# Fitting an antibody Fv to a charged patch on fibroblast growth factor 2

This site on fibroblast growth factor 2 puts glutamates beside arginines, with prolines and phenylalanines on the loops nearby. Charged groups give up water when buried, so a binder has to offer them new polar partners while also covering their nonpolar neighbours.

Target sequence: MAASGITSLPALPEDGGAAFPPGHFKDPKRLYCKNGGFFLRIHPDGRVDGVREKSDPHVKLQLQAEERGVVSIKGVCANRYLAMKEDGRLLASKCVTEECFFFERLESNNYNTYRSRKYSSWYVALKRTGQYKLGSKTGPGQKAILFLPMSAKS

Starting Fv: VH: DVQLVESGGGLVQPGGSRKLSCAASGFDLSSYFLHWVRQAPEKGLEWVAYIGLTKYGKYYADTVKGRFTISRDNPKNTLFLQMTSLRSEDTAMYYCARDTLVRKTQKYVMDVWGAGTTVTVSS VL: DIQLTQSPASLAVSLGQRVTISCRASESVIRYDRIDMQWYQQKPGQPPKLLIYAATYLQSGVPARFSGSGSGTDFSLNIHPVEEDDIAMYFCQQQGIYTDTFGGGTKLEIK

Folding the sequences together gives this model.
């Protein structure tokens, strides 16, 4: 367990142990879904899906610590925030709303899950087709909800 | 020097209102999560409220929910607690505290506290 | 909310003795294989001061005679040897996703 973690939040500093402002965690990431190997993608028009091509400009995401264990997920190119809607749809909004916050949890298998803060039974997920999975169809233990955060500095 | 200074306490009648301020100096408040914690005379600590980086991340203890509102003014480097419908049970020293990340453990801790301001709810 | 029960509520010991303060959580405080329990010291007329975080890690500037232990629901703060400067209230604290809780506190006095 100790040697396992890649986490998008917070990044471990070189000097370890030093106190760090939570608001300074803004490094860009790609989120690799274990189910089918798709990177989460946020389009300029607000559509959300997955693509296998890591060089696609719309898989570059900024994860920002908003609260203890809670992130917002912004498409860097699209300048839009991932949102989970009341009917389980995923889309990306120009404005930050209460639907734009997700609990980030490191699972024991070294992947993270992103669970809607507002609709707290539902997860960000991609199907094996590369389409997003409707939040109401998600749950713990599914491969579709598992994401590996990867550095996107380049 | 990193410092938090609370103000706005005093005597208030039951049912009244009071707004507390917490001025930060030596650091940028906008990058930190923030708390209010209170302590009744000769009693223990009671967590009251917490605010993340945005207005949407506000949390309250059940004892104050619906009556107290936490907020921040980042340009003024100031945290607030708006209290309404005050009761004698709200009599306490009110502390503000900043929440920082200890990178070694990836845990948040209240590493800086103000000296407190006293609110007394009495007729 | 997780409830924290501290024991004892107060104790008096002689200088140089060992003190153990207990904190029991109403449910497990382990998250992602990491423990989310803190200990604070509060001297009279002062705000609380962080001593221990994540159950076992000493905050910078805290003497090595303080130590923390435990997991799951049962946690302890140990002070050995007790010094006069240790006269204070001691609080455990758990950080939840939504809310925080403090224990009821333990008053340490010297006989």
């Amino acid at each position: 367990m100790a040697a396992s973690g890649i986490t998008s939040l917070p990044a471990l500093p070189e000097d370890g142990g030093a106190a760090f402002p939570p608001g300074h965690f803004k490094d860009p990431k790609r989120l690799y879904c274990k189910n089918g190997g798709f990177f989460l993608r946020i389009h300029p028009d607000g559509r959300v899906d997955g693509v296998r091509e890591k060089s696609d400009p719309h898989v570059k995401l900024q994860l920002q610590a908003e609260e203890r264990g809670v992130v917002s997920i912004k498409g860097v190119c699209a300048n839009r925030y991932l949102a989970m809607k009341e009917d389980g749809r995923l889309l990306a909004s120009k404005c930050v709303t209460e639907e734009c916050f997700f609990f980030e949890r490191l699972e024991s298998n070294n992947y993270n899950t992103y669970r809607s803060r507002k609709y707290s039974s539902w997860y960000v997920a991609l199907k094996r087709t590369g389409q997003y999975k409707l939040g109401s169809k998600t749950g713990p233990g599914q491969k579709a909800i598992l994401f590996l955060p990867m550095s996107a500095k380049s | 020097d990193v410092q938090l200074v609370e103000s706005g306490g005093g005597l208030v009648q039951p049912g009244g209102s009071r707004k507390l301020s917490c001025a930060a100096s030596g650091f940028d408040l906008s990058s930190y999560f923030l708390h209010w914690v209170r302590q009744a005379p000769e009693k223990g600590l009671e967590w009251v409220a917490y605010i993340g980086l945005t207005k949407y991340g506000k949390y309250y203890a059940d004892t104050v929910k619906g009556r107290f509102t936490i907020s921040r003014d980042n340009p003024k480097n100031t945290l607030f607690l708006q209290m309404t419908s005050l009761r004698s049970e709200d009599t306490a020293m009110y502390y503000c505290a900043r929440d920082t990340l200890v990178r070694k453990t990836q845990k948040y801790v209240m590493d800086v506290w103000g000296a407190g301001t006293t609110v007394t709810v009495s007729s | 909310d997780i409830q924290l029960t501290q024991s004892p509520a107060s104790l008096a010991v002689s200088l140089g003795q060992r003190v153990t303060i207990s904190c029991r959580a109403s449910e497990s405080v382990i998250r992602y294989d990491r423990i989310d329990m803190q200990w604070y010291q509060q001297k009279p007329g002062q705000p609380p001061k962080l001593l221990i975080y994540a159950a076992t890690y000493l905050q910078s500037g805290v003497p090595a005679r303080f130590s923390g232990s435990g997991s799951g629901t049962d946690f302890s703060l140990n002070i050995h040897p007790v010094e006069e400067d240790d006269i204070a209230m001691y609080f455990c604290q758990q950080q939840g996703i939504y809310t925080d809780t403090f224990g009821g506190g333990t008053k340490l006095e010297i006989k």

All structures and effects described here come from computation, not experiment. Binder residues are labelled heavy or light, and numbering runs sequentially along each chain instead of following an antibody scheme. Each mutant is made from, and compared with, the incumbent, meaning the best design so far.

## CDR-H3, CDR-H2 and CDR-L1

The predicted effect of heavy R103->Y, light R31->K and light Y32->R on binding is neutral. Heavy R103 lies against target P13 and F20 and forms a salt bridge with target D15. The tyrosine trades these for packing on target L9, P10 and L12, plausibly an even exchange. Light R32 reaches the backbone of target L106 but brings its positive charge near target R105, while light position 31 has no lasting contact either way. The starting design remains the incumbent.

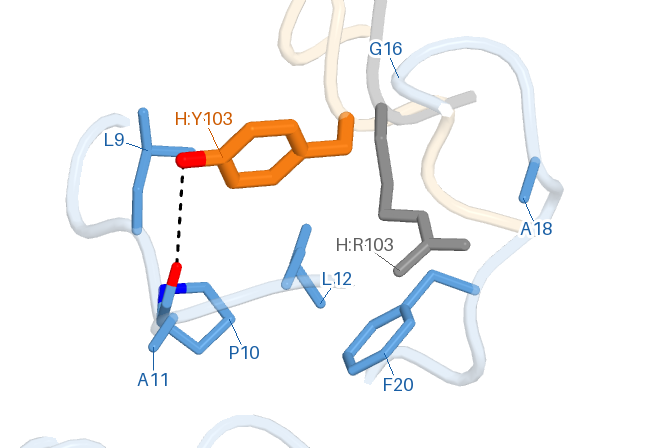
Heavy R103->Y near target L9, P10, L12 and F20, with the old side chain gray, the new one orange and target residues blue. Here and below, any dashes link polar atoms that lie close in one sampled model; the description keeps to bonds found in a majority of the models.

Carrying heavy L53->R, heavy G57->S, heavy R103->Y and light Y32->R, the Fv is predicted to bind more strongly. Heavy R53 keeps the backbone hydrogen bond to target E66, adds a salt bridge with it and rests against target Q64. Heavy S57 hydrogen-bonds to target E67 and R117, which glycine only grazes. Heavy Y103 covers target P10, L12 and F20, and light R32 again sits by target R105. Those two replacements also occur in the neutral mutant, so the CDR-H2 pair is the likelier source of the gain. All four carry forward.

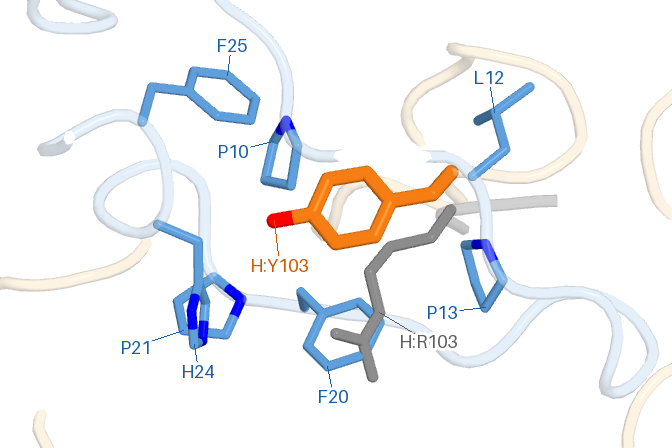
Heavy R103->Y beside target P10, L12, P13 and F20.

## The surface around target E67 and R68

Heavy Y56->M, heavy Y59->N and light R32->K greatly reduce predicted affinity. Methionine still covers target T97, E98 and F101, but the hydrogen bond from the heavy Y56 backbone to target R117 disappears. Heavy N59, probably too short, loses the tyrosine's packing and hydrogen bond on target E67, and heavy S57 loses its hydrogen bonds too. Light K32 only brushes target R105.

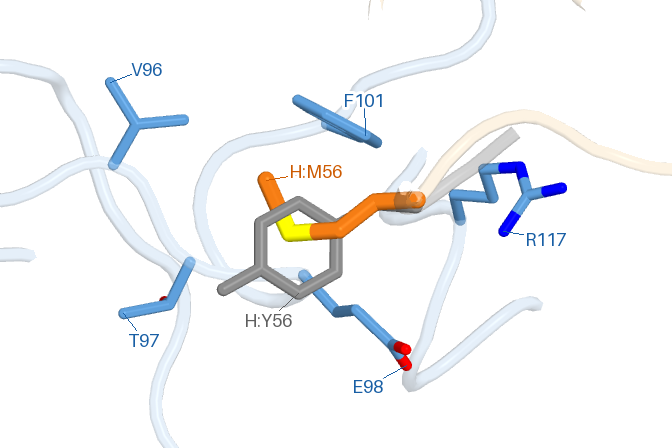
Heavy Y56->M among target V96, T97, E98, F101 and R117.

The computed effect of heavy Y59->L, heavy L101->M, light L58->P and light D100->G is strongly negative. Heavy L59 has no hydroxyl for target E67, light G100 cannot form the salt bridge to target R68, and heavy M101 loses the backbone pairing with target F20. Light position 58 stays off the interface. The Fv shifts, perhaps because several polar anchors go at once.

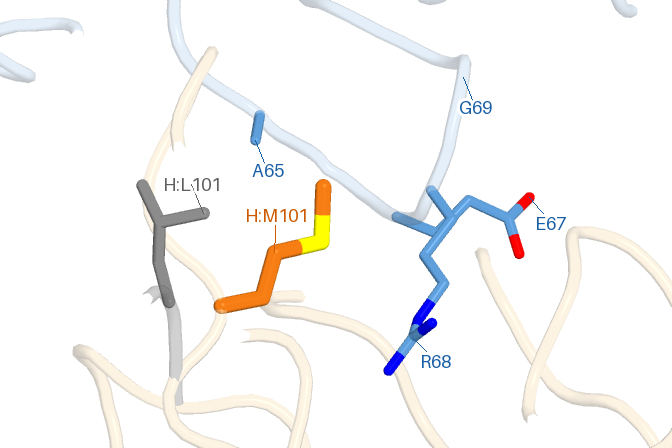
Heavy L101->M near target A65, E67 and R68, with the old binder laid onto the new pose.

With heavy F33->Y, heavy S57->D, heavy T100->N and heavy K104->V, the Fv is expected to be a far weaker binder. No reliable complex emerges, so the new contacts are unknown. In the incumbent, heavy F33 spans target P22 and A65 to R68, heavy T100 bonds to the backbone of target F20, and heavy K104 lies on target G16 and G17. One suspect is heavy D57, which would put a negative charge beside target E67.

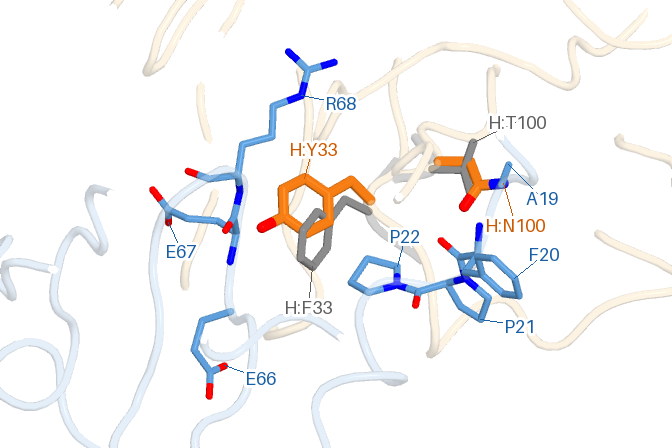
Heavy F33->Y and T100->N laid onto the earlier pose, near target F20, P22, E67 and R68.

Heavy F33->Y, heavy D99->N and light R32->K sharply lower modelled affinity. Heavy Y33 keeps the ring's packing and adds a hydrogen bond to the backbone of target E67. However, uncharged heavy N99 gives up the salt bridge to target R68, and light K32 stays near the charge of target R105 without packing on it. The links from heavy H35 to target R68 and from the heavy R53 charge to target E66 also break, suggesting a wider disturbance.

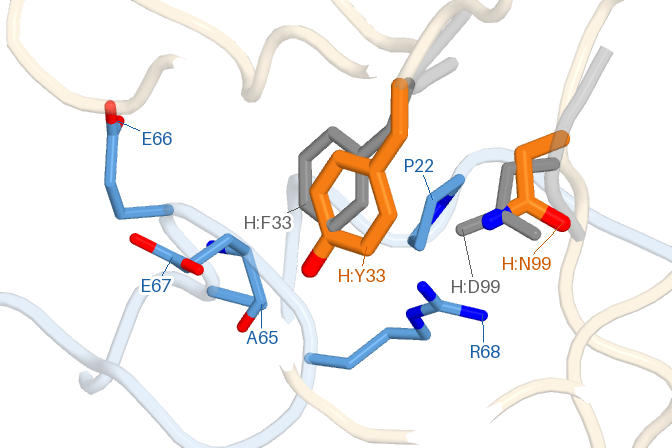
Heavy F33->Y and D99->N facing target P22, E66, E67 and R68.

The effect of heavy F33->E, heavy Y50->H and heavy Y56->W on predicted binding is strongly negative. This mutant cannot be placed on the target with confidence. All three original rings pack against the target, and heavy E33 would set an acid beside target E66 and E67. Repulsion is plausible, though it cannot be separated from the other changes.

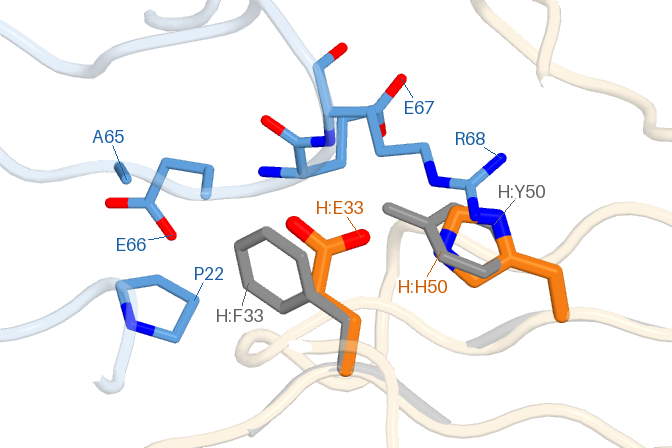
Heavy F33->E and Y50->H laid onto the earlier pose, by target P22, E66, E67 and R68.

Carrying heavy Y50->F, heavy S57->G, heavy Y103->F and light Y53->F, the Fv is predicted to bind more weakly than the incumbent. Heavy F50 keeps target E67 but loses its packing and hydrogen bond at target R68. Heavy G57 forfeits the serine's bonds to target E67 and R117, a loss consistent with serine contributing to the earlier gain. Heavy F103 still covers target L12 and F20, and light F53 loses only a glancing touch on target G17.

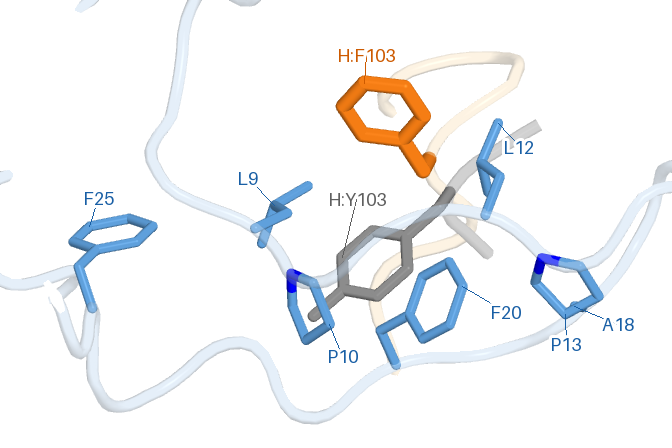
Heavy Y103->F beside target L9, P10, L12 and F20.

Heavy Y32->W, heavy F33->L and light Y53->M leave predicted affinity about unchanged. Heavy W32 extends its coverage from target P21 and P22 to F20, while the smaller heavy L33 retains only target P22 and E67. Light M53 makes no stable contact, and heavy T54 gains hydrogen bonds to target E66. Gains and losses may cancel, and the incumbent stays.

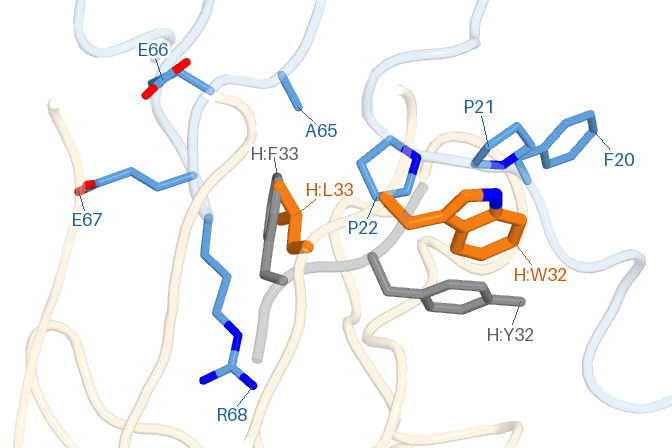
Heavy F33->L and Y32->W against target F20, P21, P22 and E67.

## The light-chain edge and neighbouring heavy-chain rings

The computed effect of light R34->Y, light I35->T and light G96->R on binding is positive. Their own contacts explain little: light Y34 loses a faint touch on target L106, light T35 remains clear of the target, and light R96 just reaches target R68. Elsewhere, heavy T54 gains packing and hydrogen bonds on target E66, while heavy F33 leaves target R68. The benefit may be indirect, through loop shape. This mutant becomes the incumbent.

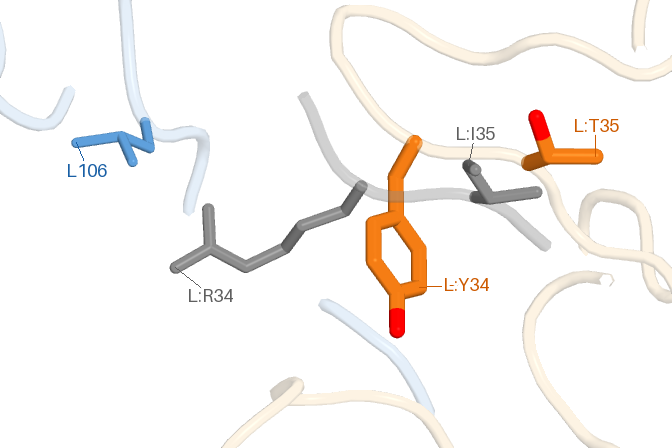
Light R34->Y and I35->T with target L106.

With heavy Y32->V, heavy S57->D and heavy Y108->S, the Fv is expected to bind far more weakly. It has no dependable modelled position, so only the old contacts offer clues. The replacements remove both tyrosines lying on target P22, and put an acid where heavy S57 hydrogen-bonds to target E66, E67 and R117. Lost packing and charge repulsion could both contribute.

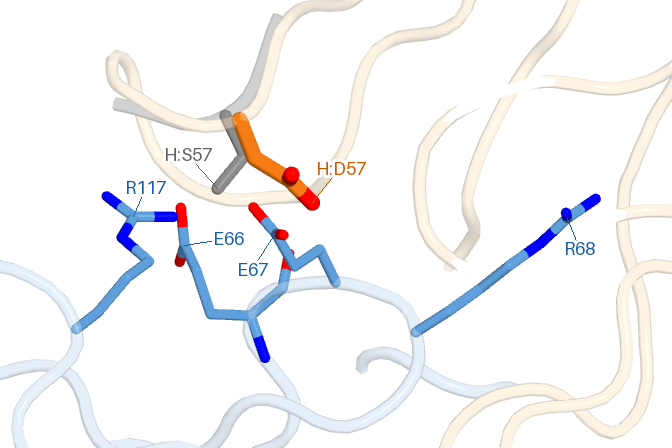
Heavy S57->D laid onto the earlier pose, near target E66, E67, R68 and R117.

Heavy Y50->W, heavy T105->V and light T99->P enhance predicted affinity. Heavy W50 stays on target E67 but lets go of target R68, as do the hydrogen bond from heavy H35 and the salt bridge from heavy D99. Heavy R53 gains a hydrogen bond to target S72. Neither heavy position 105 nor light position 99 holds the target before or after. The contacts do not readily explain the gain, although a larger ring or a stiffer loop might improve the fit. All three replacements are kept.

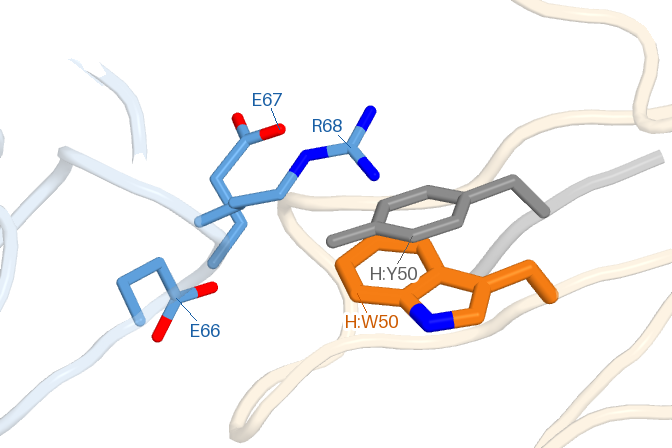
Heavy Y50->W next to target E66, E67 and R68.

## The heavy loops and the target's N-terminal segment

The predicted effect of heavy G52->S, heavy Y56->A, heavy Y103->W and light S60->I is strongly negative. Heavy S52 adds a hydrogen bond to target E66, but heavy A56 keeps only target F101 from the tyrosine's broad footprint. Heavy W103 moves from target L12 and F20 to H24, and light I60 stays out of contact. The Fv shifts and heavy Y32 comes off target P21 and P22, so lost packing probably outweighs the new bond.

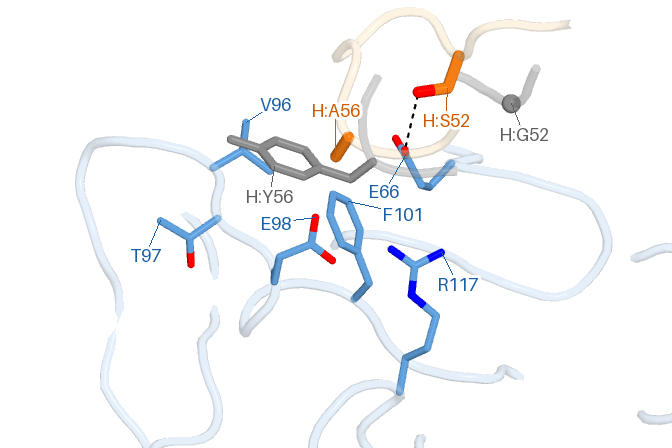
Heavy Y56->A and G52->S with target E66, V96, T97, E98 and F101.

Carrying heavy S31->D, heavy T100->K and heavy Y103->Q, the Fv is predicted to bind about as well as the incumbent. Heavy D31 loses the backbone hydrogen bond to target G23, heavy K100 newly skims target G17, and heavy Q103 keeps target L12 while exchanging F20 for P13. The Fv moves and sheds some packing on target P21 and P22. The contacts do not show why this costs so little, and the incumbent is retained.

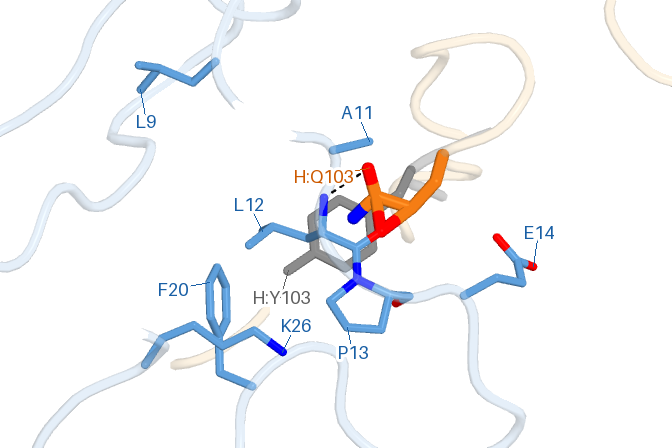
Heavy Y103->Q near target L12, P13 and F20.

Heavy T54->H, heavy L101->F and heavy V102->R greatly reduce computed affinity. Heavy H54 still hydrogen-bonds to target E66 but now packs against target V96 and F101. Heavy F101 and heavy R102, at positions with little previous contact, reach target P21 and E14 respectively. The Fv is displaced, and heavy R53 loses its bonds to the backbone of target A65 and E66, which may matter more than the added contacts.

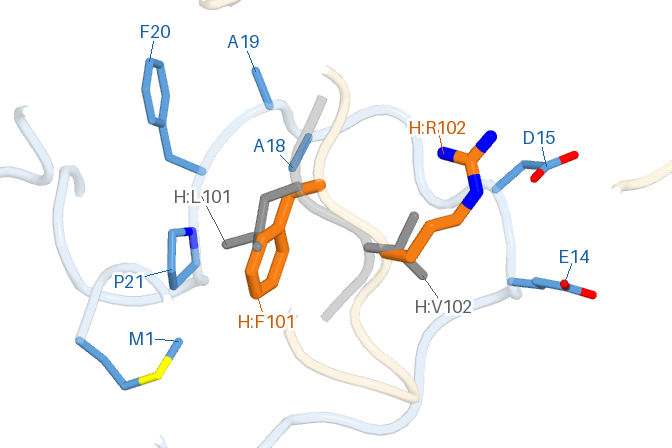
Heavy L101->F and V102->R near target E14, F20 and P21.

The modelled effect of heavy S31->H, heavy W50->N and heavy Q106->I on binding is negative. Heavy H31 loses target P21 and G23, and heavy N50 no longer covers target E67. Heavy I106 finds target L9 and light D100 forms a salt bridge with target R68. These gains apparently fail to compensate in a shifted complex where heavy Y32 leaves target P21 and heavy Y108 leaves target P22.

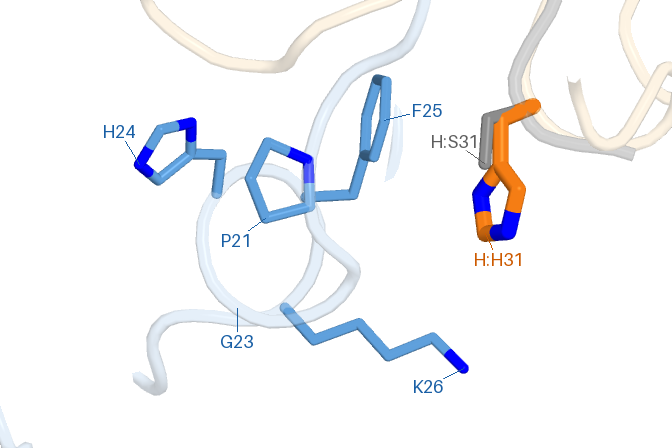
Heavy S31->H beside target P21, G23, H24 and K26.

## The whole interface

The best design is the mutant that introduces heavy Y50->W, heavy T105->V and light T99->P. It inherits heavy L53->R, G57->S and R103->Y, along with light Y32->R, R34->Y, I35->T and G96->R, and is predicted to bind far better than the starting Fv.

Final Fv: VH: DVQLVESGGGLVQPGGSRKLSCAASGFDLSSYFLHWVRQAPEKGLEWVAWIGRTKYSKYYADTVKGRFTISRDNPKNTLFLQMTSLRSEDTAMYYCARDTLVYKVQKYVMDVWGAGTTVTVSS VL: DIQLTQSPASLAVSLGQRVTISCRASESVIRRDYTDMQWYQQKPGQPPKLLIYAATYLQSGVPARFSGSGSGTDFSLNIHPVEEDDIAMYFCQQQRIYPDTFGGGTKLEIK

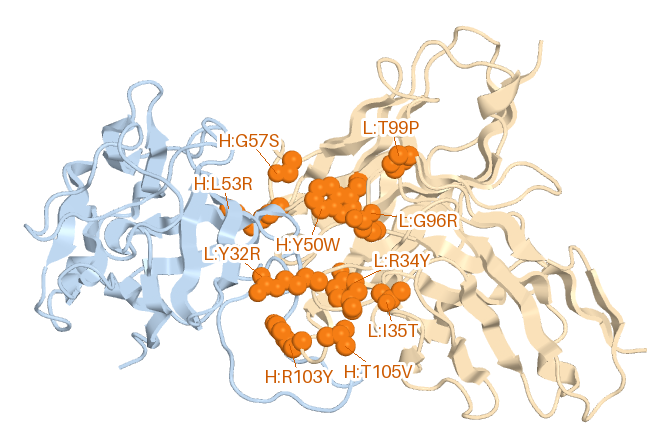
The final complex, with the target pale blue, the binder pale orange and side chains that differ from the start as orange spheres.

The predictions favor an interface carried by CDR-H2 around target E66 and E67, though replacements come in groups and individual roles are inferred. Heavy position 53 suits an arginine that pairs with target E66, while heavy T54, S57 and Y59 supply hydrogen bonds to the glutamates. Large rings are favored alongside them, with heavy W50 on target E67 and heavy Y56 across target V96 to E98 and F101.

Heavy Y32, F33 and Y108 provide nonpolar cover for target P22, and tryptophan with leucine is tolerated at the first two positions. Heavy position 103 accepts varied side chains, and the best design has no salt bridge to target R68. The predictions disfavor mutants with acids at heavy 33 or 57, smaller side chains at heavy 50, 56 or 59, or new peripheral contacts that come at the expense of the CDR-H2 hold on target E66 and E67.